# Side-chain chemistry at a nanobody interface with an S4 domain protein

A binder that covers both hydrophobic and charged side chains must bury the former without depriving the latter of polar partners. This was the problem posed by an RNA-binding S4 domain protein from Acidobacteriota, whose site combined strands of mixed chemistry with neighbouring loops and an acidic chain end. All structures and effects described here were computed, not measured.

The target sequence, possibly one domain of the protein, was: MRLDLFLKKVLIIKRRTLSQELIKSGRVFVNGSIAKPGKDIKEGDIIIFPLRKKKLTIKVKQIPKGNVKKGDELNYYEVLKEENIDE

The starting nanobody (VHH) was: EVQLVESGGGLVQAGGSLRLSCAASGFTISSYINYWYRQAPGKEREWVAAIFTNGGTTYADSVKGRFTISRDNSKNTVYLQMNSLKPEDTAVYYCNVIRLGSRRSAAQYWGQGTQVTVSS

Structure prediction before any mutation:
């Protein structure tokens, strides 16, 4: 599944276009590499990205096969850490 | 100039131990999230462990209980203690650091890697 779609599907980012803008900003990393919106995401991948005033590190648990209900999103990823963004 | 240098790799018998070092110069390593990755021949790069800016640690399931990541700020160095090594731990181990700012760019550095070979 594309990274930009994954972030939207698991309810991290509300719209796919916002997900693409975030990824294109050069501040999203997958397994230590700067990511492109079309990066294929698989189970076990580590994604680092800014969201609001935080930087998040998540591990992908599973790829959604359909719509994800609010409250079920943590079936799909684990939040390893949230840290304040350094200004 | 900015550098990350891994060291401490080598050949070791199964069940043995190694300690990898990731020494930083030109920046303060504790301001960055440090990650260890590894890559075996013919495989994709695999995450191993992380130490966050506040000192919190997390590990991949395959290494939990055997590997310990730590940081010594006075030496500007991150360590990966690897115990109970298995042949499947054979890989090039890479140190990576990332710092996210509020501006549009991020700072990232990679080391060159250090080879770990675990023989049966």
């Amino acid at each position: 599944m594309r990274l930009d779609l994954f972030l939207k599907k698991v309810l991290i980012i509300k719209r796919r276009t916002l997900s693409q803008e975030l990824i294109k900003s050069g501040r999203v990393f997958v397994n230590g590499s700067i990511a492109k919106p079309g990066k294929d995401i698989k189970e076990g991948d580590i994604i680092i990205f800014p969201l609001r005033k935080k930087k998040l590190t998540i591990k992908v648990k599973q790829i959604p096969k359909g719509n994800v209900k609010k409250g079920d999103e943590l079936n799909y990823y684990e939040v390893l850490k949230e840290e304040n963004i350094d200004e | 100039e900015v550098q990350l240098v891994e060291s401490g790799g080598g050949l070791v018998q199964a069940g043995g131990s190694l300690r990898l070092s990731c020494a930083a110069s030109g920046f303060t390593i504790s301001s960055y999230i440090n990650y260890w990755y590894r890559q075996a021949p013919g495989k994709e790069r695999e995450w191993v462990a992380a130490i966050f800016t506040n000192g919190g640690t997390t590990y991949a399931d395959s290494v939990k209980g055997r590997f310990t990541i730590s940081r010594d700020n006075s030496k500007n160095t991150v360590y990966l203690q690897m115990n109970s090594l298995k042949p499947e731990d054979t890989a090039v181990y890479y140190c990576n650091v990332i710092r996210l700012g509020s501006r549009r760019s991020a700072a990232q550095y990679w080391g060159q890697g250090t080879q770990v070979t675990v023989s049966s």

Numbering runs sequentially along each chain, without an antibody scheme. Every edit was made in the binder, and each variant was built on and compared with the best design so far.

## I33P

The edit I33P altered CDR1, where Ile33 had no assignable contacts because the starting design could not be placed reliably. It was predicted to strengthen binding greatly and was carried forward. Pro33 only grazed the target's Lys55 and Glu83, so the benefit may have come from restraining the loop or removing a bulky side chain.

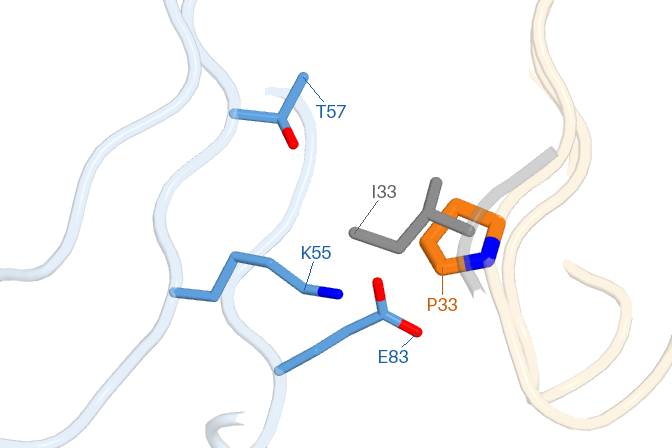
I33P beside target Lys55, Thr57 and Glu83, with the old side chain gray, the new one orange and target residues blue. Only one of the repeated predictions is pictured each time, with dashes for its possible hydrogen bonds; a bond that most other predictions lack is treated as absent in the text.

## Y35W

Y35W replaced a CDR1 tyrosine that packed against target Ile48 and hydrogen-bonded to Thr57. The result was a predicted loss, and Tyr35 stayed. Tryptophan lay across Ile46, Ile48 and Thr57 without the hydrogen bond, while the binder's Trp47 left Lys59 and Leu80. In this background, the larger ring may have disturbed its neighbours.

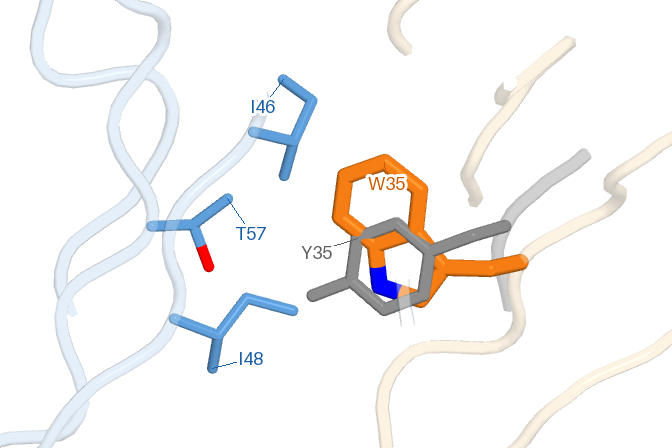
Y35W with target Ile46, Ile48 and Thr57.

## L100V and G101R

In CDR3, Leu100 packed against target Arg27, Phe49, Pro50, Lys55 and Ile85 and bonded through its backbone to Asp86, while Gly101 skimmed the surface. Together, L100V and G101R were predicted to weaken binding sharply and were discarded. Valine kept the backbone bonds but packed only on Pro50 and Lys55, and arginine made little contact. The shorter side chain probably left the patch underfilled, although neither edit was isolated.

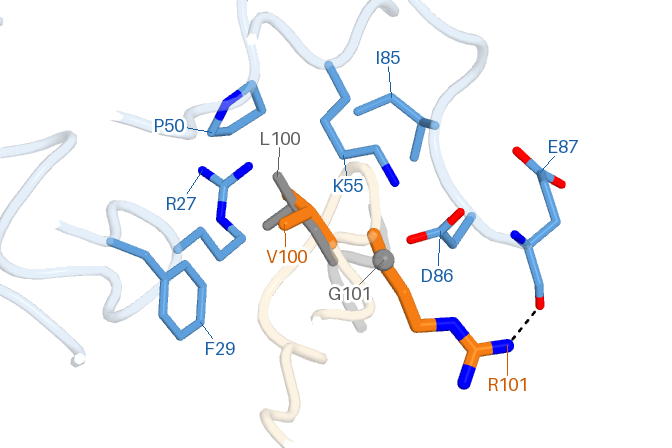
L100V and G101R with target Arg27, Pro50, Lys55 and Ile85 to Glu87.

## N54Y and L100F

This variant changed Leu100 and also CDR2's Asn54, which lightly brushed target Lys81. A large predicted loss ruled it out. Tyr54 made only faint contact, whereas Phe100 kept leucine's partners and added Phe29 and Ile48. The binder's Trp47 lost Lys59, but the contacts did not explain so large a decline.

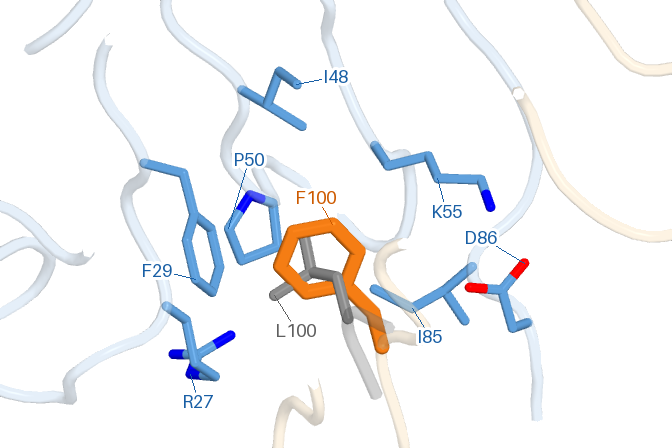
L100F among target Phe29, Ile48, Pro50, Lys55 and Ile85.

## Y35I and F52M

Y35I removed the ring that met target Ile48 and Thr57, and F52M removed a CDR2 ring resting on Thr57, Lys81 and Glu83. Predicted binding weakened greatly, and the pair was dropped. No reliable pose remained, suggesting that at least one ring helped seat the binder on the strands.

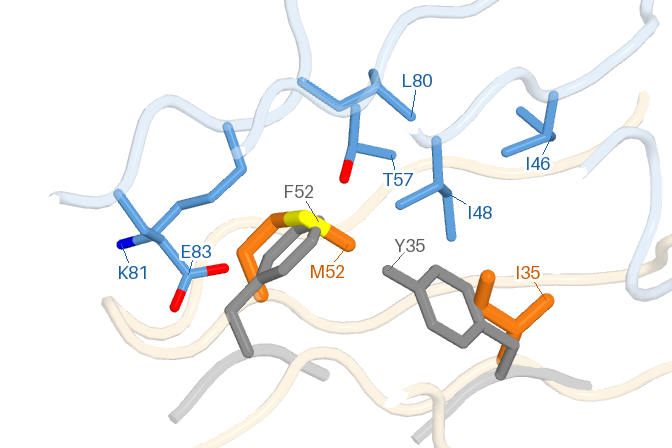
Y35I and F52M with target Ile48, Thr57, Lys81 and Glu83.

## Y35D, T53N and A107G

Alongside Tyr35, these edits replaced CDR2's Thr53, hydrogen-bonded to target Glu83, and CDR3's Ala107, which grazed Phe29. The variant was rejected with a large predicted loss. Its placement was again uncertain. A carboxylate facing hydrophobic Ile48 was a plausible cause, but the edits could not be separated.

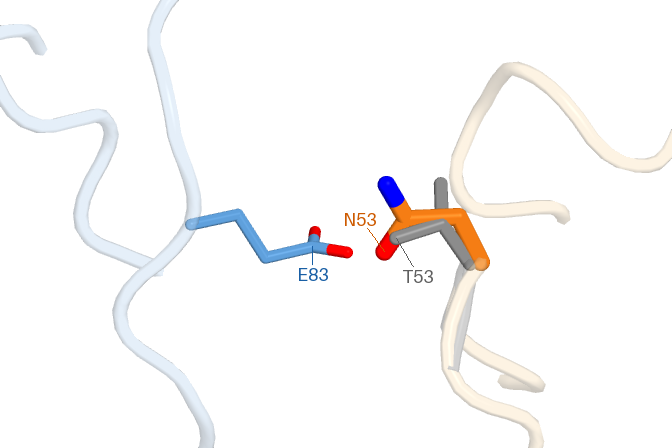
T53N near target Glu83, with the variant laid onto the earlier design's pose.

## N54D and S105R

Asn54 lay at the edge of target Lys81, and CDR3's Ser105 had no stable partner. N54D and S105R gave a predicted gain, and both were kept. Asp54 formed a salt bridge with Lys81, while Arg105 remained unengaged. The charge pairing was the likelier explanation, though it was not tested alone.

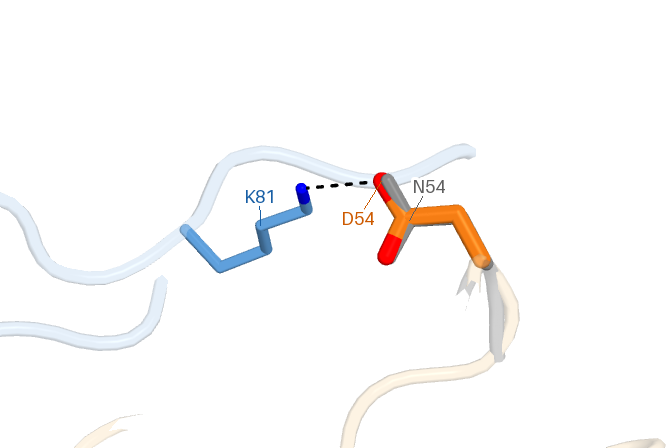
N54D beside target Lys81.

## P33S, Y35W and Q108A

Before these edits, Pro33 packed on target Lys55 and Glu83, Tyr35 met Ile48 and Thr57, and CDR3's Gln108 rested on Phe29. The combination was predicted to strengthen binding and became the best design so far. Ser33 hydrogen-bonded to Glu83, Trp35 covered Ile46, Ile48 and Thr57, and Ala108 stayed on Phe29. The binder's Asn96 and Trp110 also gained hydrogen bonds to the Gly32 backbone. Since Y35W alone had brought a predicted loss, the altered surroundings may have accommodated the ring better or offset its cost.

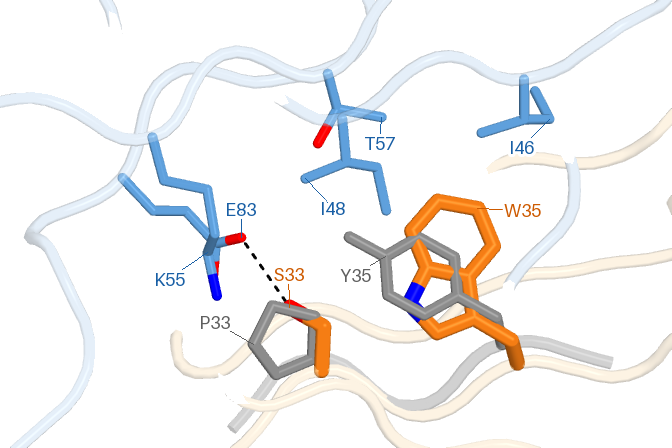
P33S and Y35W with target Ile46, Ile48, Lys55, Thr57 and Glu83.

## T53Y and L100F

Thr53 held target Glu83 by side-chain and backbone hydrogen bonds, while Leu100 spanned the patch around Pro50 and bonded to Asp86. T53Y with L100F was predicted to weaken binding severely and was set aside. Tyr53 merely packed on Glu83, and Phe100 lost Phe49, Ile85 and the Asp86 bonds. The rings apparently did not compensate for the missing polar contacts.

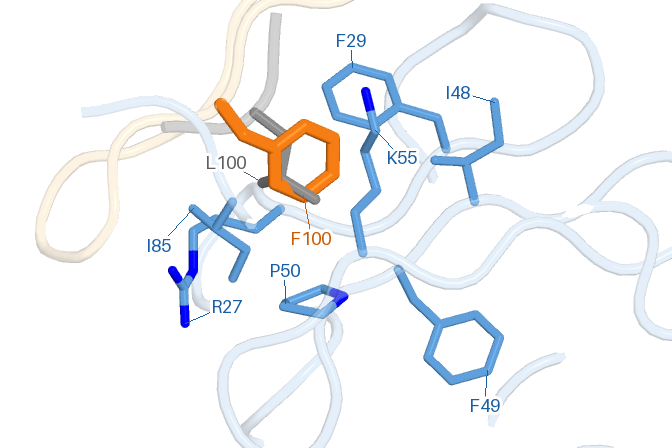
L100F with target Phe29, Ile48, Phe49, Pro50 and Ile85.

## G101R and A106G

Within CDR3, Gly101 hovered near the target's terminal Ile85, Asp86 and Glu87, and Ala106 packed on Phe29. A predicted gain followed from G101R and A106G, which were both retained. Arg101 and the binder's Arg99 formed salt bridges with Glu87, and Gly106 made a backbone hydrogen bond with Gly26. Glycine's flexibility may have let the loop settle differently, although either edit could have contributed.

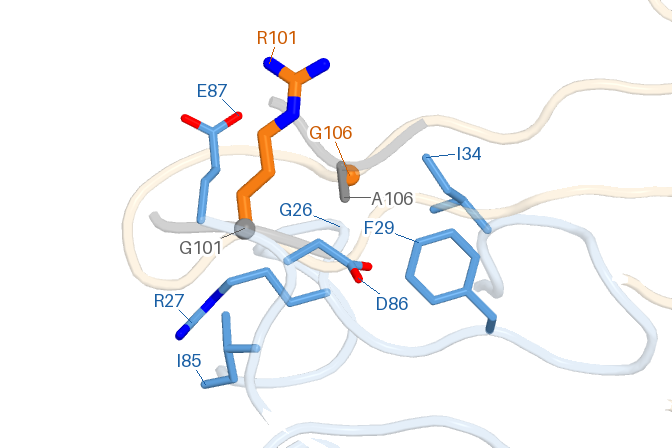
G101R and A106G with target Gly26, Phe29 and Ile85 to Glu87.

## F52G and D54N

These CDR2 edits removed Phe52, then packed on target Leu80, Lys81 and Glu83, and neutralised Asp54, the salt-bridge partner of Lys81. They produced a predicted loss and were not kept. Gly52 scarcely reached the strand and Asn54 had no lasting contact. A new bond from the binder's Gly56 backbone to Lys81 seemed insufficient to replace the ring and charge.

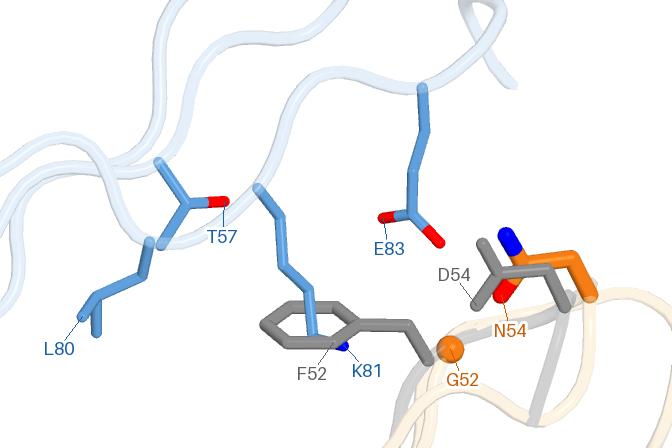
F52G and D54N with target Leu80, Lys81 and Glu83.

## S33L

S33L replaced the hydroxyl bonded to target Glu83 with a hydrophobic branch. This single edit caused a large predicted loss, so serine stayed. Leu33 packed on Ile48, the binder's Ile98 lost that contact, and its Asp54 came close to the like-charged Glu83. Because proline had also been accommodated without a hydrogen bond, crowding probably mattered as well as polarity.

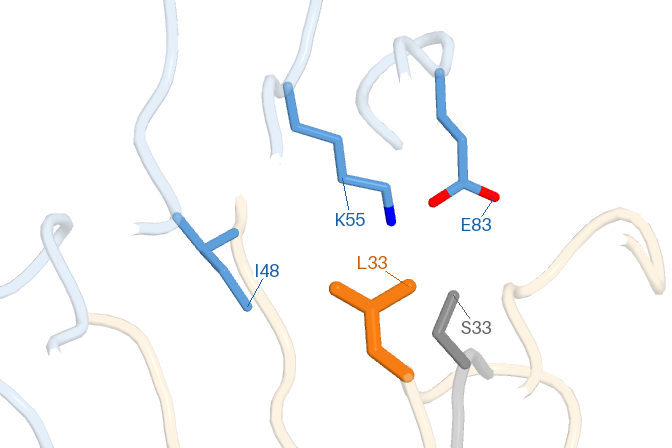
S33L with target Ile48, Lys55 and Glu83.

## L100I and S102P

This pair changed Leu100 and nearby Ser102, which touched target Ile85 and hydrogen-bonded to Arg27 and the Glu87 backbone. It was predicted to weaken binding and was dropped. Ile100 kept most of the packing but lost Ile85 and the Asp86 bonds. Pro102 lacked the bond to Glu87, and the binder's Arg99 lost its salt bridge. Both conformationally restrictive residues may have hindered the fit to the target's tail.

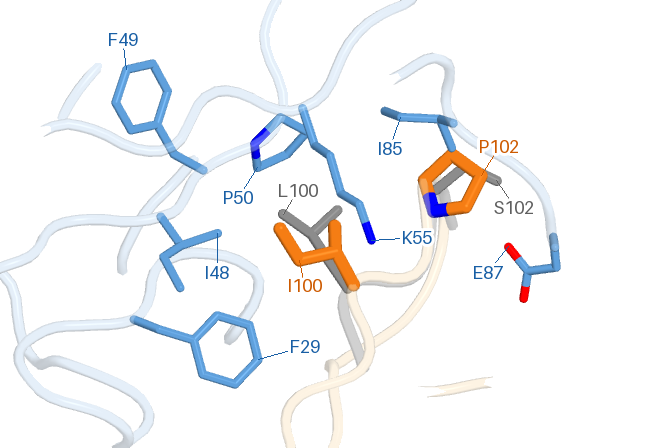
L100I and S102P with target Phe49, Pro50, Ile85 and Glu87.

## Y32D and R99N

CDR1's Tyr32 packed on target Asp86, and CDR3's Arg99 paired with Glu87. With Y32D and R99N, predicted binding weakened, and neither edit was retained. Asp32 only grazed Lys55 and Asn99 only Phe29, while the binder's Ser33 lost its bond to Glu83. Making the binder more negative probably suited this acidic region poorly.

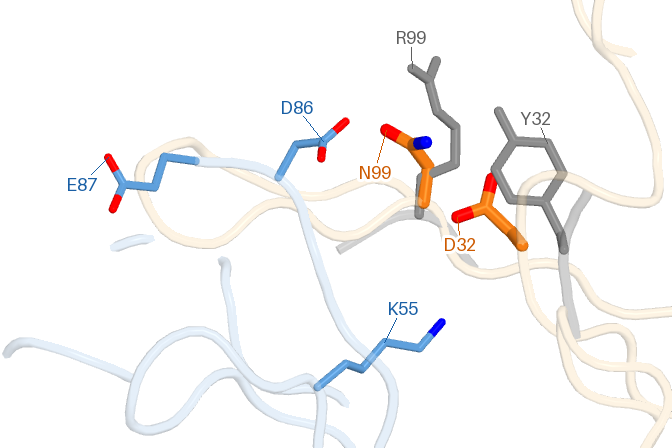
Y32D and R99N with target Lys55, Asp86 and Glu87.

## S33N and R105Q

Ser33 was bonded to target Glu83, and Arg105 by now packed on Gly26. S33N and R105Q left predicted binding essentially unchanged, so the best design so far stood. Asn33 and Gln105 each preserved the old interaction, suggesting tolerance for these polar alternatives despite some rearrangement nearby.

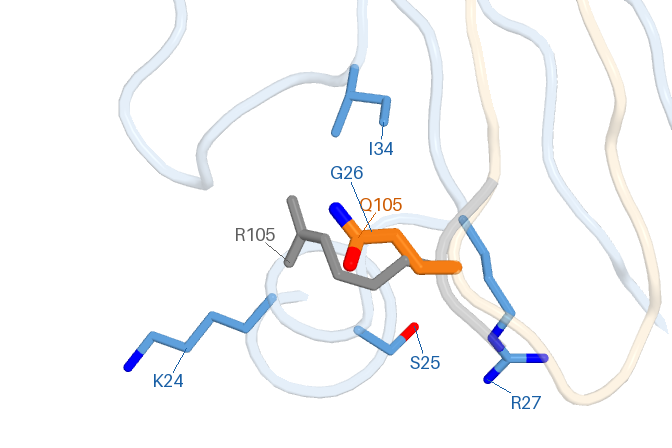
R105Q beside target Lys24 to Arg27.

## T58L, L100R and R104Y

These edits replaced Leu100 and two peripheral residues: CDR2's Thr58, near target Leu80, and CDR3's Arg104, near Ser25, Arg27 and Glu87. The predicted loss was large, and the variant was discarded. Leu58 packed on Leu80 and Tyr104 found no stable partner, while Arg100 kept only Ile85. A positive charge probably fitted poorly in a hydrophobic patch bordered by Lys55, though the other edits may have contributed.

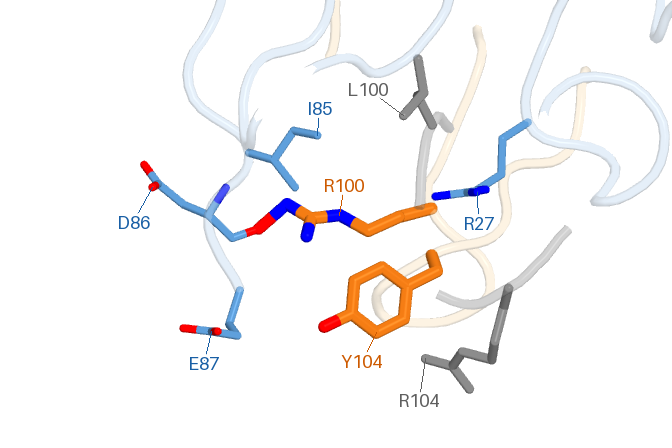
L100R and R104Y with target Arg27 and Ile85 to Glu87, the old binder laid onto the new pose.

## R101L

R101L replaced an arginine that packed against target Glu87 and formed a salt bridge with it. Predicted binding was about the same, and arginine was kept. Leu101 packed on Asp86 and Glu87, so this salt bridge appeared dispensable when packing remained.

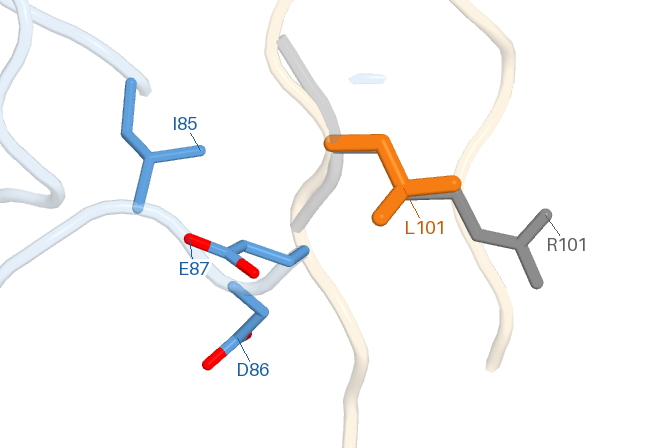
R101L with target Ile85, Asp86 and Glu87.

## The resulting design

The best design overall carried I33S, Y35W, N54D, G101R, S105R, A106G and Q108A. It had a confidently modelled interface and a large predicted gain over the start.

Its sequence was: EVQLVESGGGLVQAGGSLRLSCAASGFTISSYSNWWYRQAPGKEREWVAAIFTDGGTTYADSVKGRFTISRDNSKNTVYLQMNSLKPEDTAVYYCNVIRLRSRRRGAAYWGQGTQVTVSS

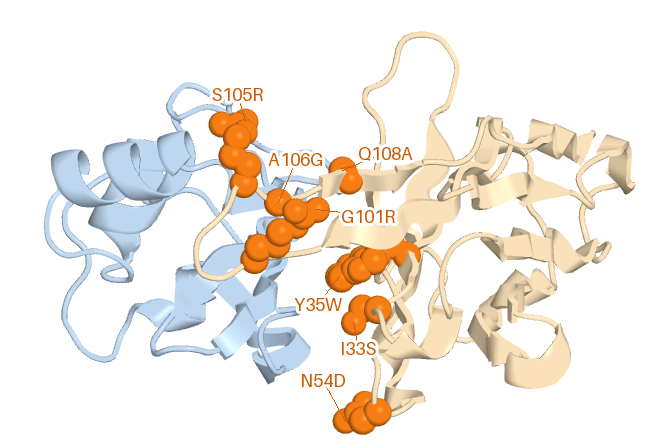
The final complex, with the target pale blue, the binder pale orange and side chains that differ from the start as orange spheres.

## What the predictions favored

On the target's strands, the predictions favored aromatic binder residues: Trp35 over Ile46, Ile48 and Thr57, supported by framework Trp47, and Phe52 over Leu80 and Lys81. Tryptophan at position 35 depended on its context. Leucine at position 100 spanned the patch around Phe49 and Pro50 while its backbone held Asp86. Every variant replacing it gave a predicted loss, although each also carried other edits.

Around this core, the preferred binder offered serine or asparagine at 33 and threonine at 53 for target Glu83, aspartate at 54 for Lys81, and Arg99 and Ser102 for Glu87. Its Gly106 bonded to the target backbone at Gly26, as did Tyr37, Asn96 and Trp110 at Gly32. Positions 101 and 105 were more permissive. The predictions argued against a bulky hydrophobic residue at 33 and, less directly, against removing the rings at 35 and 52, replacing Leu100, or adding negative charge near the target's acidic tail.